Mutational analysis of a minibinder against Treponema FliJ

The binder covers a helical surface of the flagellar protein FliJ from Treponema, where leucine, alanine, histidine and phenylalanine side chains lie among charged and polar ones. The starting design, a 93-residue minibinder, lays its helix 4 along this surface, with further contacts from helices 1 and 3. All structures and effects on binding described here are computer predictions, not measurements.

Target sequence: MKRFCFSLERVRRLRAFRVRELEVELSKVLAEYGSIDTQIRSIAGEYRARMQDVAPKRGAVFSAASVSAVQDQIDVLQLRREQLLHKQAHLSFTLEQLRERYAHARRAHEALLMLEEKEKTRWREQRLRAEDRACDDLVSARVPGAPSKH

Starting binder sequence: MTYSERQLAKSRKKLVKFAKKELKKTKNPDLKKLFKEVIKIPADAGVEDYEEILKKAKEILKKGKDIEIVKELNVAAKIAYLWAEIVKEEKEQ

Modelled complex:
């Protein structure tokens, strides 16, 4: 009796590898997306603080140089926010594509795992029937004087 | 107009310009229909309007044709969508 050998073992291994490959890629892009989201939130807070620095305040003294410096900082924050939004838009598209590829690869792998289990069940049943026939043959061979096959 | 409102208007103009350019070139009937919708986006369009464009672009992308054109449309519409969200948040404050 030979060990169980799945007829599509190589295809199963390739599909498993593809799923792991996509998981790694997804993890990398999700981490980058999270980093960008954090940066955008940080800029929003910084922008709010700089806007309060130029807001009219009771008893505050404004100089042209001070107002100009704060406005320059606000301009830099807005430029950085714009750059991050463009990068976020590109990453959103990449994530959508990767999620679709991952879902497809997972379904293909799971279908092959189901087929493997069906083949393994059939193999076990055939092994049990072969063992039952071997046992019956031994009982029949114990009968004294029975003609043997040649 | 606030800075965010100017950026939204700019991104809408870029999206509409892209749609007009590609409408003349495309032979894909699904894209032709969507570009015609994009060209008609009003200046006061909001988050929901851009979200609908993104949804329709996603359905076209699933068909696997004209992937690079659909990518450019998706990115342009997403940028407008993101600015529309910021404008909405600023008005609610």
């Amino acid at each position: 009796m030979k060990r169980f050998c799945f007829s599509l073992e190589r295809v199963r291994r390739l599909r498993a590898f593809r799923v792991r490959e996509l998981e790694v890629e997804l993890s990398k892009v999700l981490a980058e997306y999270g980093s960008i989201d954090t940066q955008i939130r940080s800029i929003a807070g910084e922008y709010r603080a700089r806007m309060q620095d130029v807001a009219p305040k009771r008893g505050a003294v404004f100089s042209a140089a001070s107002v100009s410096a704060v406005q320059d900082q606000i301009d830099v924050l807005q430029l950085r926010r714009e750059q991050l939004l463009h990068k976020q838009a590109h990453l959103s598209f990449t994530l959508e594509q990767l999620r679709e590829r991952y879902a497809h690869a997972r379904r293909a792998h799971e279908a092959l795992l189901m087929l493997e289990e069906k083949e393994k069940t059939r193999w076990r049943e055939q092994r049990l029937r072969a063992e039952d026939r071997a046992c019956d043959d031994l009982v029949s061979a114990r009968v004294p004087g029975a003609p043997s096959k040649h | 107009m606030t800075y965010s409102e100017r950026q939204l208007a700019k991104s809408r103009k870029k999206l509409v310009k892209f749609a007009k350019k590609e409408l003349k070139k495309t032979k894909n009937p699904d894209l032709k229909k969507l570009f015609k919708e994009v060209i008609k986006i009003p200046a006061d369009a909001g988050v929901e309007d851009y979200e609908e464009i993104l949804k329709k672009a996603k359905e076209i992308l699933k068909k696997g044709k004209d992937i690079e054109i659909v990518k450019e449309l998706n990115v342009a519409a997403k940028i407008a969508y993101l600015w529309a969200e910021i404008v909405k948040e600023e008005k609610e404050q």

Each mutant is made from the running best, initially the starting design, and compared with it. All mutations are in the binder.

K58→E, in helix 3, makes the modelled interaction much weaker. The original lysine lies against target E96 and forms a salt bridge with it, whereas the mutant cannot be placed reliably on the target. The charge reversal probably turns an attraction into a repulsion between carboxylates.

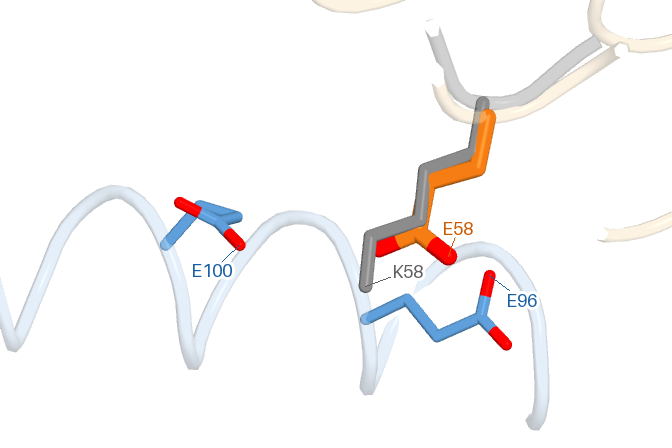
K58→E beside target E96 and E100, with the old side chain in gray, the new one in orange and target residues in blue. Each close-up shows one of several predicted models, with close polar atoms joined by dashes; the text counts only contacts that most of the models share.

With K62→A, a turn further along helix 3, computed binding goes down. The lysine only grazes target E100, yet without it the binding mode becomes uncertain. Its positive charge may help near this acidic residue even without close contact.

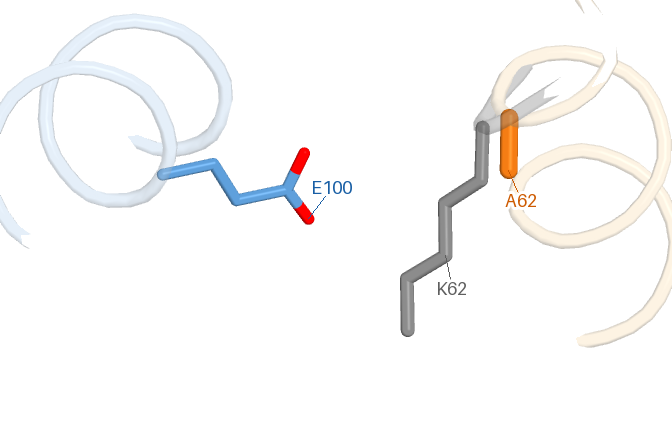
K62→A shown with target E100.

L61→V, also in helix 3, is predicted to be advantageous and enters the running best. Leucine rests on target F93 and Q97, while the shorter valine keeps only F93. Elsewhere, binder V75 gains contact with target A89, and binder I86 loses target L85. The smaller side chain may let helix 4 settle differently while preserving hydrophobic contact with the phenyl ring.

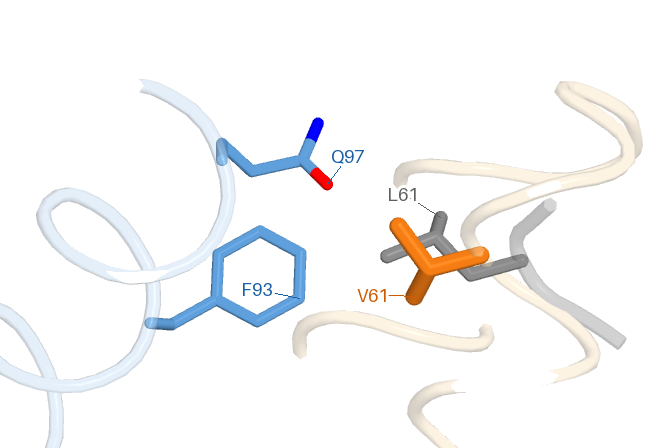
L61→V shown with target F93 and Q97.

K78→Y, in helix 4, is far inferior by the score. The lysine sits against target A89, and the tyrosine mutant yields no dependable model of the complex. There are thus no new contacts to explain why the ring fares badly in this setting.

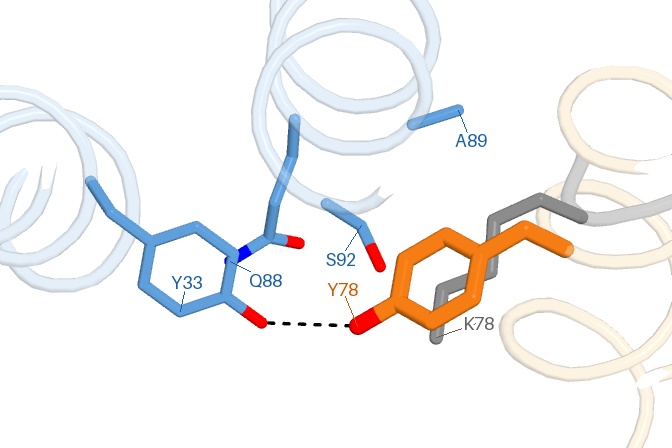
K78→Y among target Y33, Q88, A89 and S92.

Together, W83→K in helix 4 and Q93→K at the C terminus are predicted to diminish binding. Tryptophan lies against target E82 and L85; its replacement keeps L85 and forms a salt bridge with E82. Binder position 93 loses its marginal contact with target R48, and binder Y3 loses a hydrogen bond to target E82. The new ion pair may not repay the loss of that bond and of the broad indole surface, although neither mutation is tested alone.

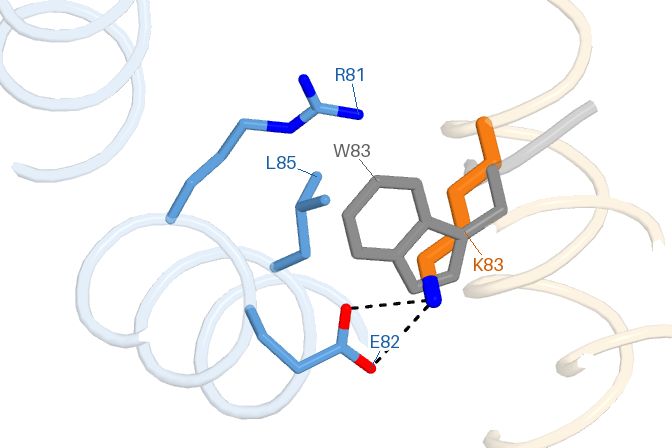
W83→K beside target R81, E82 and L85.

Computed binding falls sharply with K71→Y, in helix 4. The lysine leans on target F93, and after the mutation the binder has no well-defined position. A flexible run of methylene groups may fit beside the target's ring more readily than a rigid aromatic side chain does.

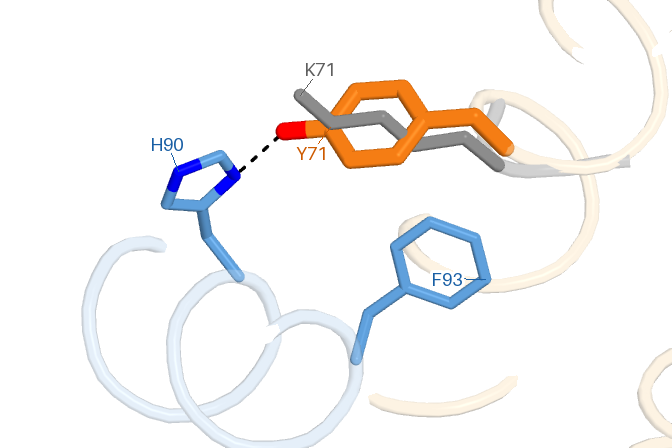
K71→Y shown with target H90 and F93.

The helix 4 double mutant K78→A, I79→K is predicted to be very damaging. In the running best, both residues touch target A89, and I79 also meets target H86. The mutant's placement is unreliable. Shortening one side chain and putting a charge in place of its hydrophobic neighbour could each disturb packing around A89, but their effects cannot be separated.

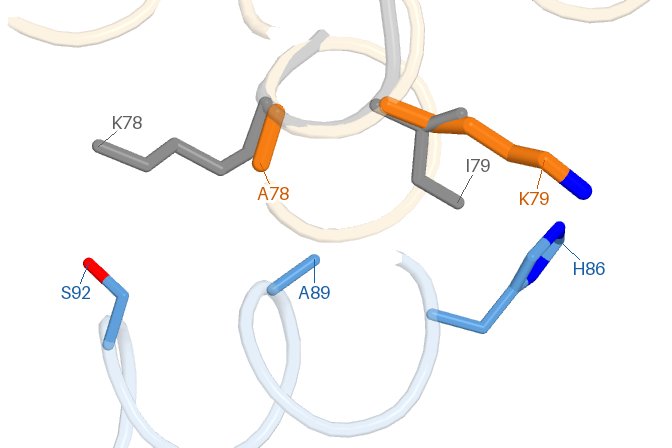
K78→A and I79→K, laid onto the earlier design's pose, with target H86, A89 and S92.

V75→M, again in helix 4, greatly weakens the modelled interaction. Valine nestles against target A89 and H90, whereas no trustworthy arrangement emerges with methionine. The small target alanine probably lets the helices approach closely, leaving little room for a longer side chain at this position.

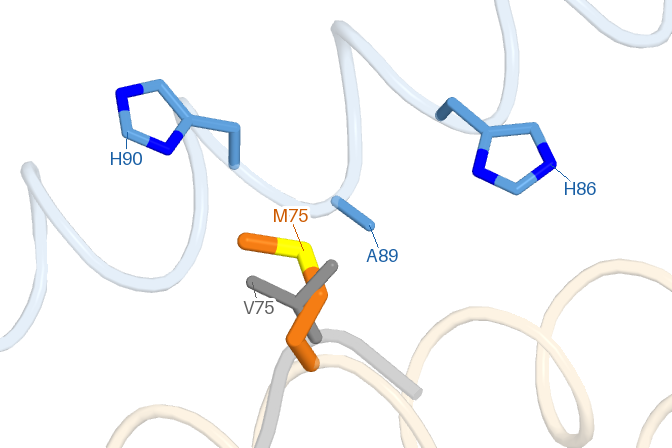
V75→M beside target H86, A89 and H90.

When K78→S is combined with I79→N, computed binding goes down steeply. The original pair covers target H86 and A89, and the mutant finds no convincing position on FliJ. Serine and asparagine offer little nonpolar surface and are relatively poor helix formers, so both packing and helix stability may suffer.

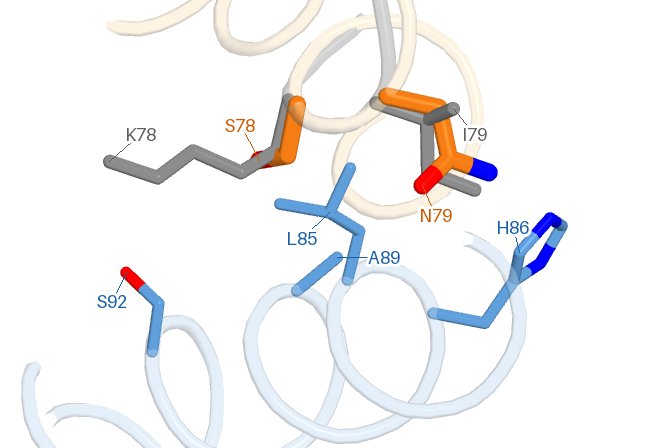
K78→S and I79→N, superimposed on the earlier design's pose, with target L85, H86, A89 and S92.

K58→R with V75→T is far inferior by the score. Before mutation, binder K58 pairs with target E96 and binder V75 contacts target A89 and H90; afterwards the complex is too uncertain to assign contacts. Threonine resembles valine in shape but brings a hydroxyl into a packed site, and arginine keeps the charge but alters its geometry. Either change, or both, could be responsible.

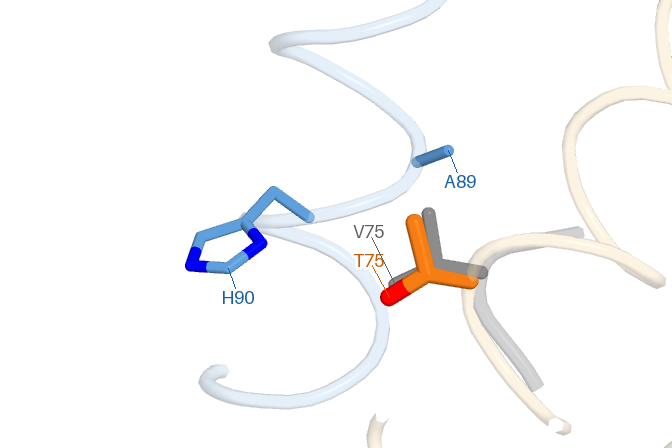
V75→T shown with target A89 and H90.

K62→E is predicted to diminish binding. In the running best, this helix 3 lysine rests against target E100, which the glutamate only brushes. The salt bridge from binder K58 to target E96 also disappears, as does the contact between binder V75 and target A89. Taken with the alanine mutant, this suggests that a positive charge here helps hold helix 3 near the acidic patch.

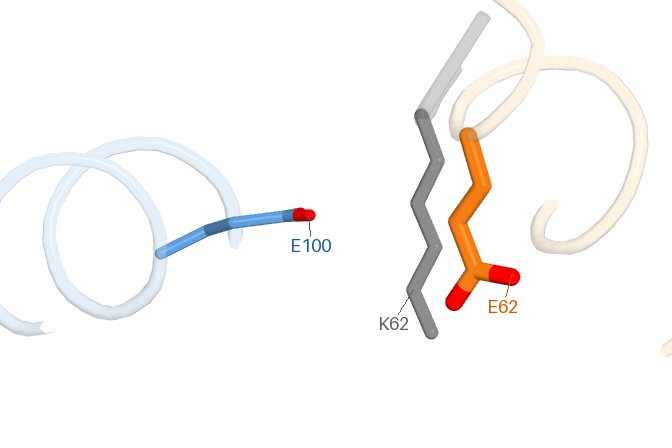
K62→E beside target E100.

The modelled interaction becomes much weaker with L82→I, in helix 4. Leucine contacts target L85, but its isomer leaves the binder without a reliable placement. As size and hydrophobicity hardly change, the likely cause is shape: isoleucine branches next to the backbone, which restricts how it can fit between helices.

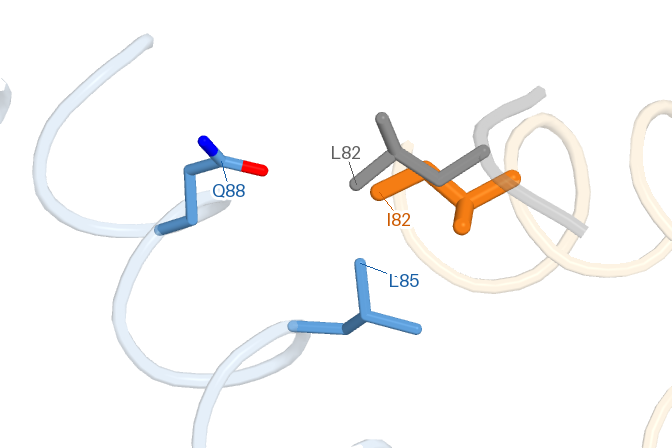
L82→I shown with target L85 and Q88.

K78→L with I79→V is predicted to be strongly damaging. The parent residues lie against target A89 and, in the case of I79, target H86; the mutant's contacts cannot be established. Both replacements are nonpolar, so hydrophobicity alone appears insufficient here, and side-chain reach and shape probably matter too.

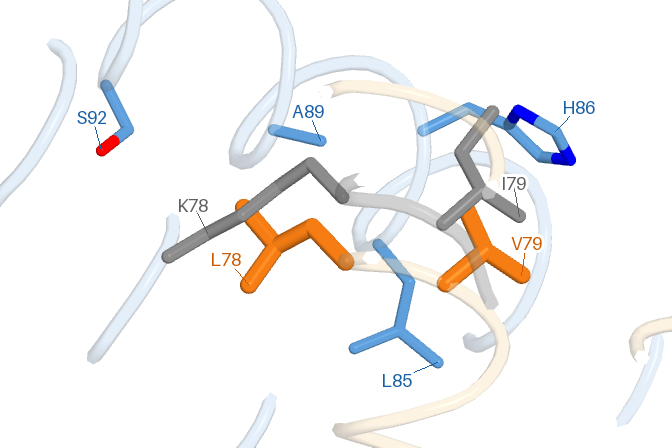
K78→L and I79→V among target L85, H86, A89 and S92.

With Y3→R in helix 1 and L82→K in helix 4, computed binding goes up greatly, and both mutations join the running best. Tyrosine touches target Q78 and hydrogen-bonds to target E82. Arginine keeps Q78 and gives up that bond, but reaches target I74 and forms a salt bridge with target D75. Binder K82 retains the leucine's contact with target L85, plausibly through its unbranched aliphatic stem. In addition, binder S4 now hydrogen-bonds to target Q78, binder W83 lies against that same glutamine, and binder K10 forms a salt bridge with target E82. The contacts suggest better anchoring of helix 1, but the gain can be assigned only to the pair.

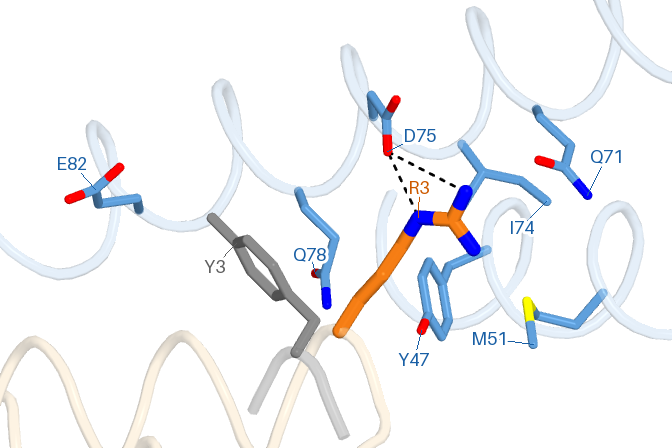
Y3→R with target Y47, M51, Q71, I74, D75, Q78 and E82.

N74→W with K78→Y, a turn apart in helix 4, is predicted to boost binding, and this mutant becomes the running best. Asparagine touches only target F93, whereas tryptophan spans target F93 and E96 and hydrogen-bonds to target S92. Tyrosine keeps the lysine's contact with target A89, extends over target Q88 and S92, and hydrogen-bonds to target Y33 and Q88. Both rings combine a broad face with a polar group, which suits this partly polar surface. Binder K58, K62 and I67 gain packing against target E96, E100 and F93, respectively, while the salt bridge from binder K10 to target E82 is lost. Because K78→Y alone is predicted to be very damaging in an earlier design, its effect seems to depend on context, supplied by W74, by R3 and K82, or by all of them.

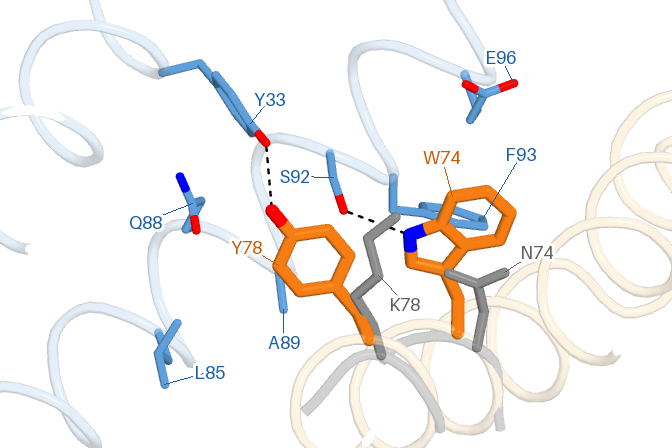
N74→W and K78→Y with target Y33, L85, Q88, A89, S92, F93 and E96.

The best design overall carries Y3→R, L61→V, N74→W, K78→Y and L82→K. It is far superior to the starting design by the score, and its interface is predicted with confidence.

Final binder sequence: MTRSERQLAKSRKKLVKFAKKELKKTKNPDLKKLFKEVIKIPADAGVEDYEEILKKAKEIVKKGKDIEIVKELWVAAYIAYKWAEIVKEEKEQ

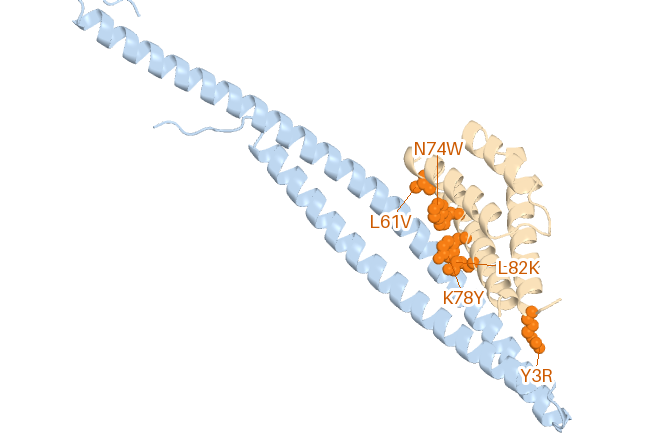
The whole final complex, with the target in pale blue, the binder in pale orange and side chains that differ from the start as orange spheres.

Against this target, the predictions favor a closely fitted helix 4. Binder V75 and I79 supply compact hydrophobic side chains over target H86, A89 and H90, and binder W83 spreads a large ring across target Q78, R81, E82 and L85. Binder position 82 meets target L85 with leucine or, alongside R3, lysine. Target F93 is surrounded by binder V61, I67, K71 and W74, with valine preferred to leucine at 61. Hydrogen-bonding aromatics at binder positions 74 and 78 are favored when introduced together.

At the ends of the interface, the predictions favor positive charge facing the target's acids: binder K58 at target E96, binder K62 at target E100, and binder R3, introduced with K82, at target D75. They disfavor glutamate at binder positions 58 or 62, alanine at 62, tyrosine at 71, methionine at 75, isoleucine at 82, and tyrosine at 78 without the accompanying mutations. Every double mutant that replaces binder V75, I79 or W83 is also predicted to bind less well, so these residues are best retained, even where a substitute looks conservative.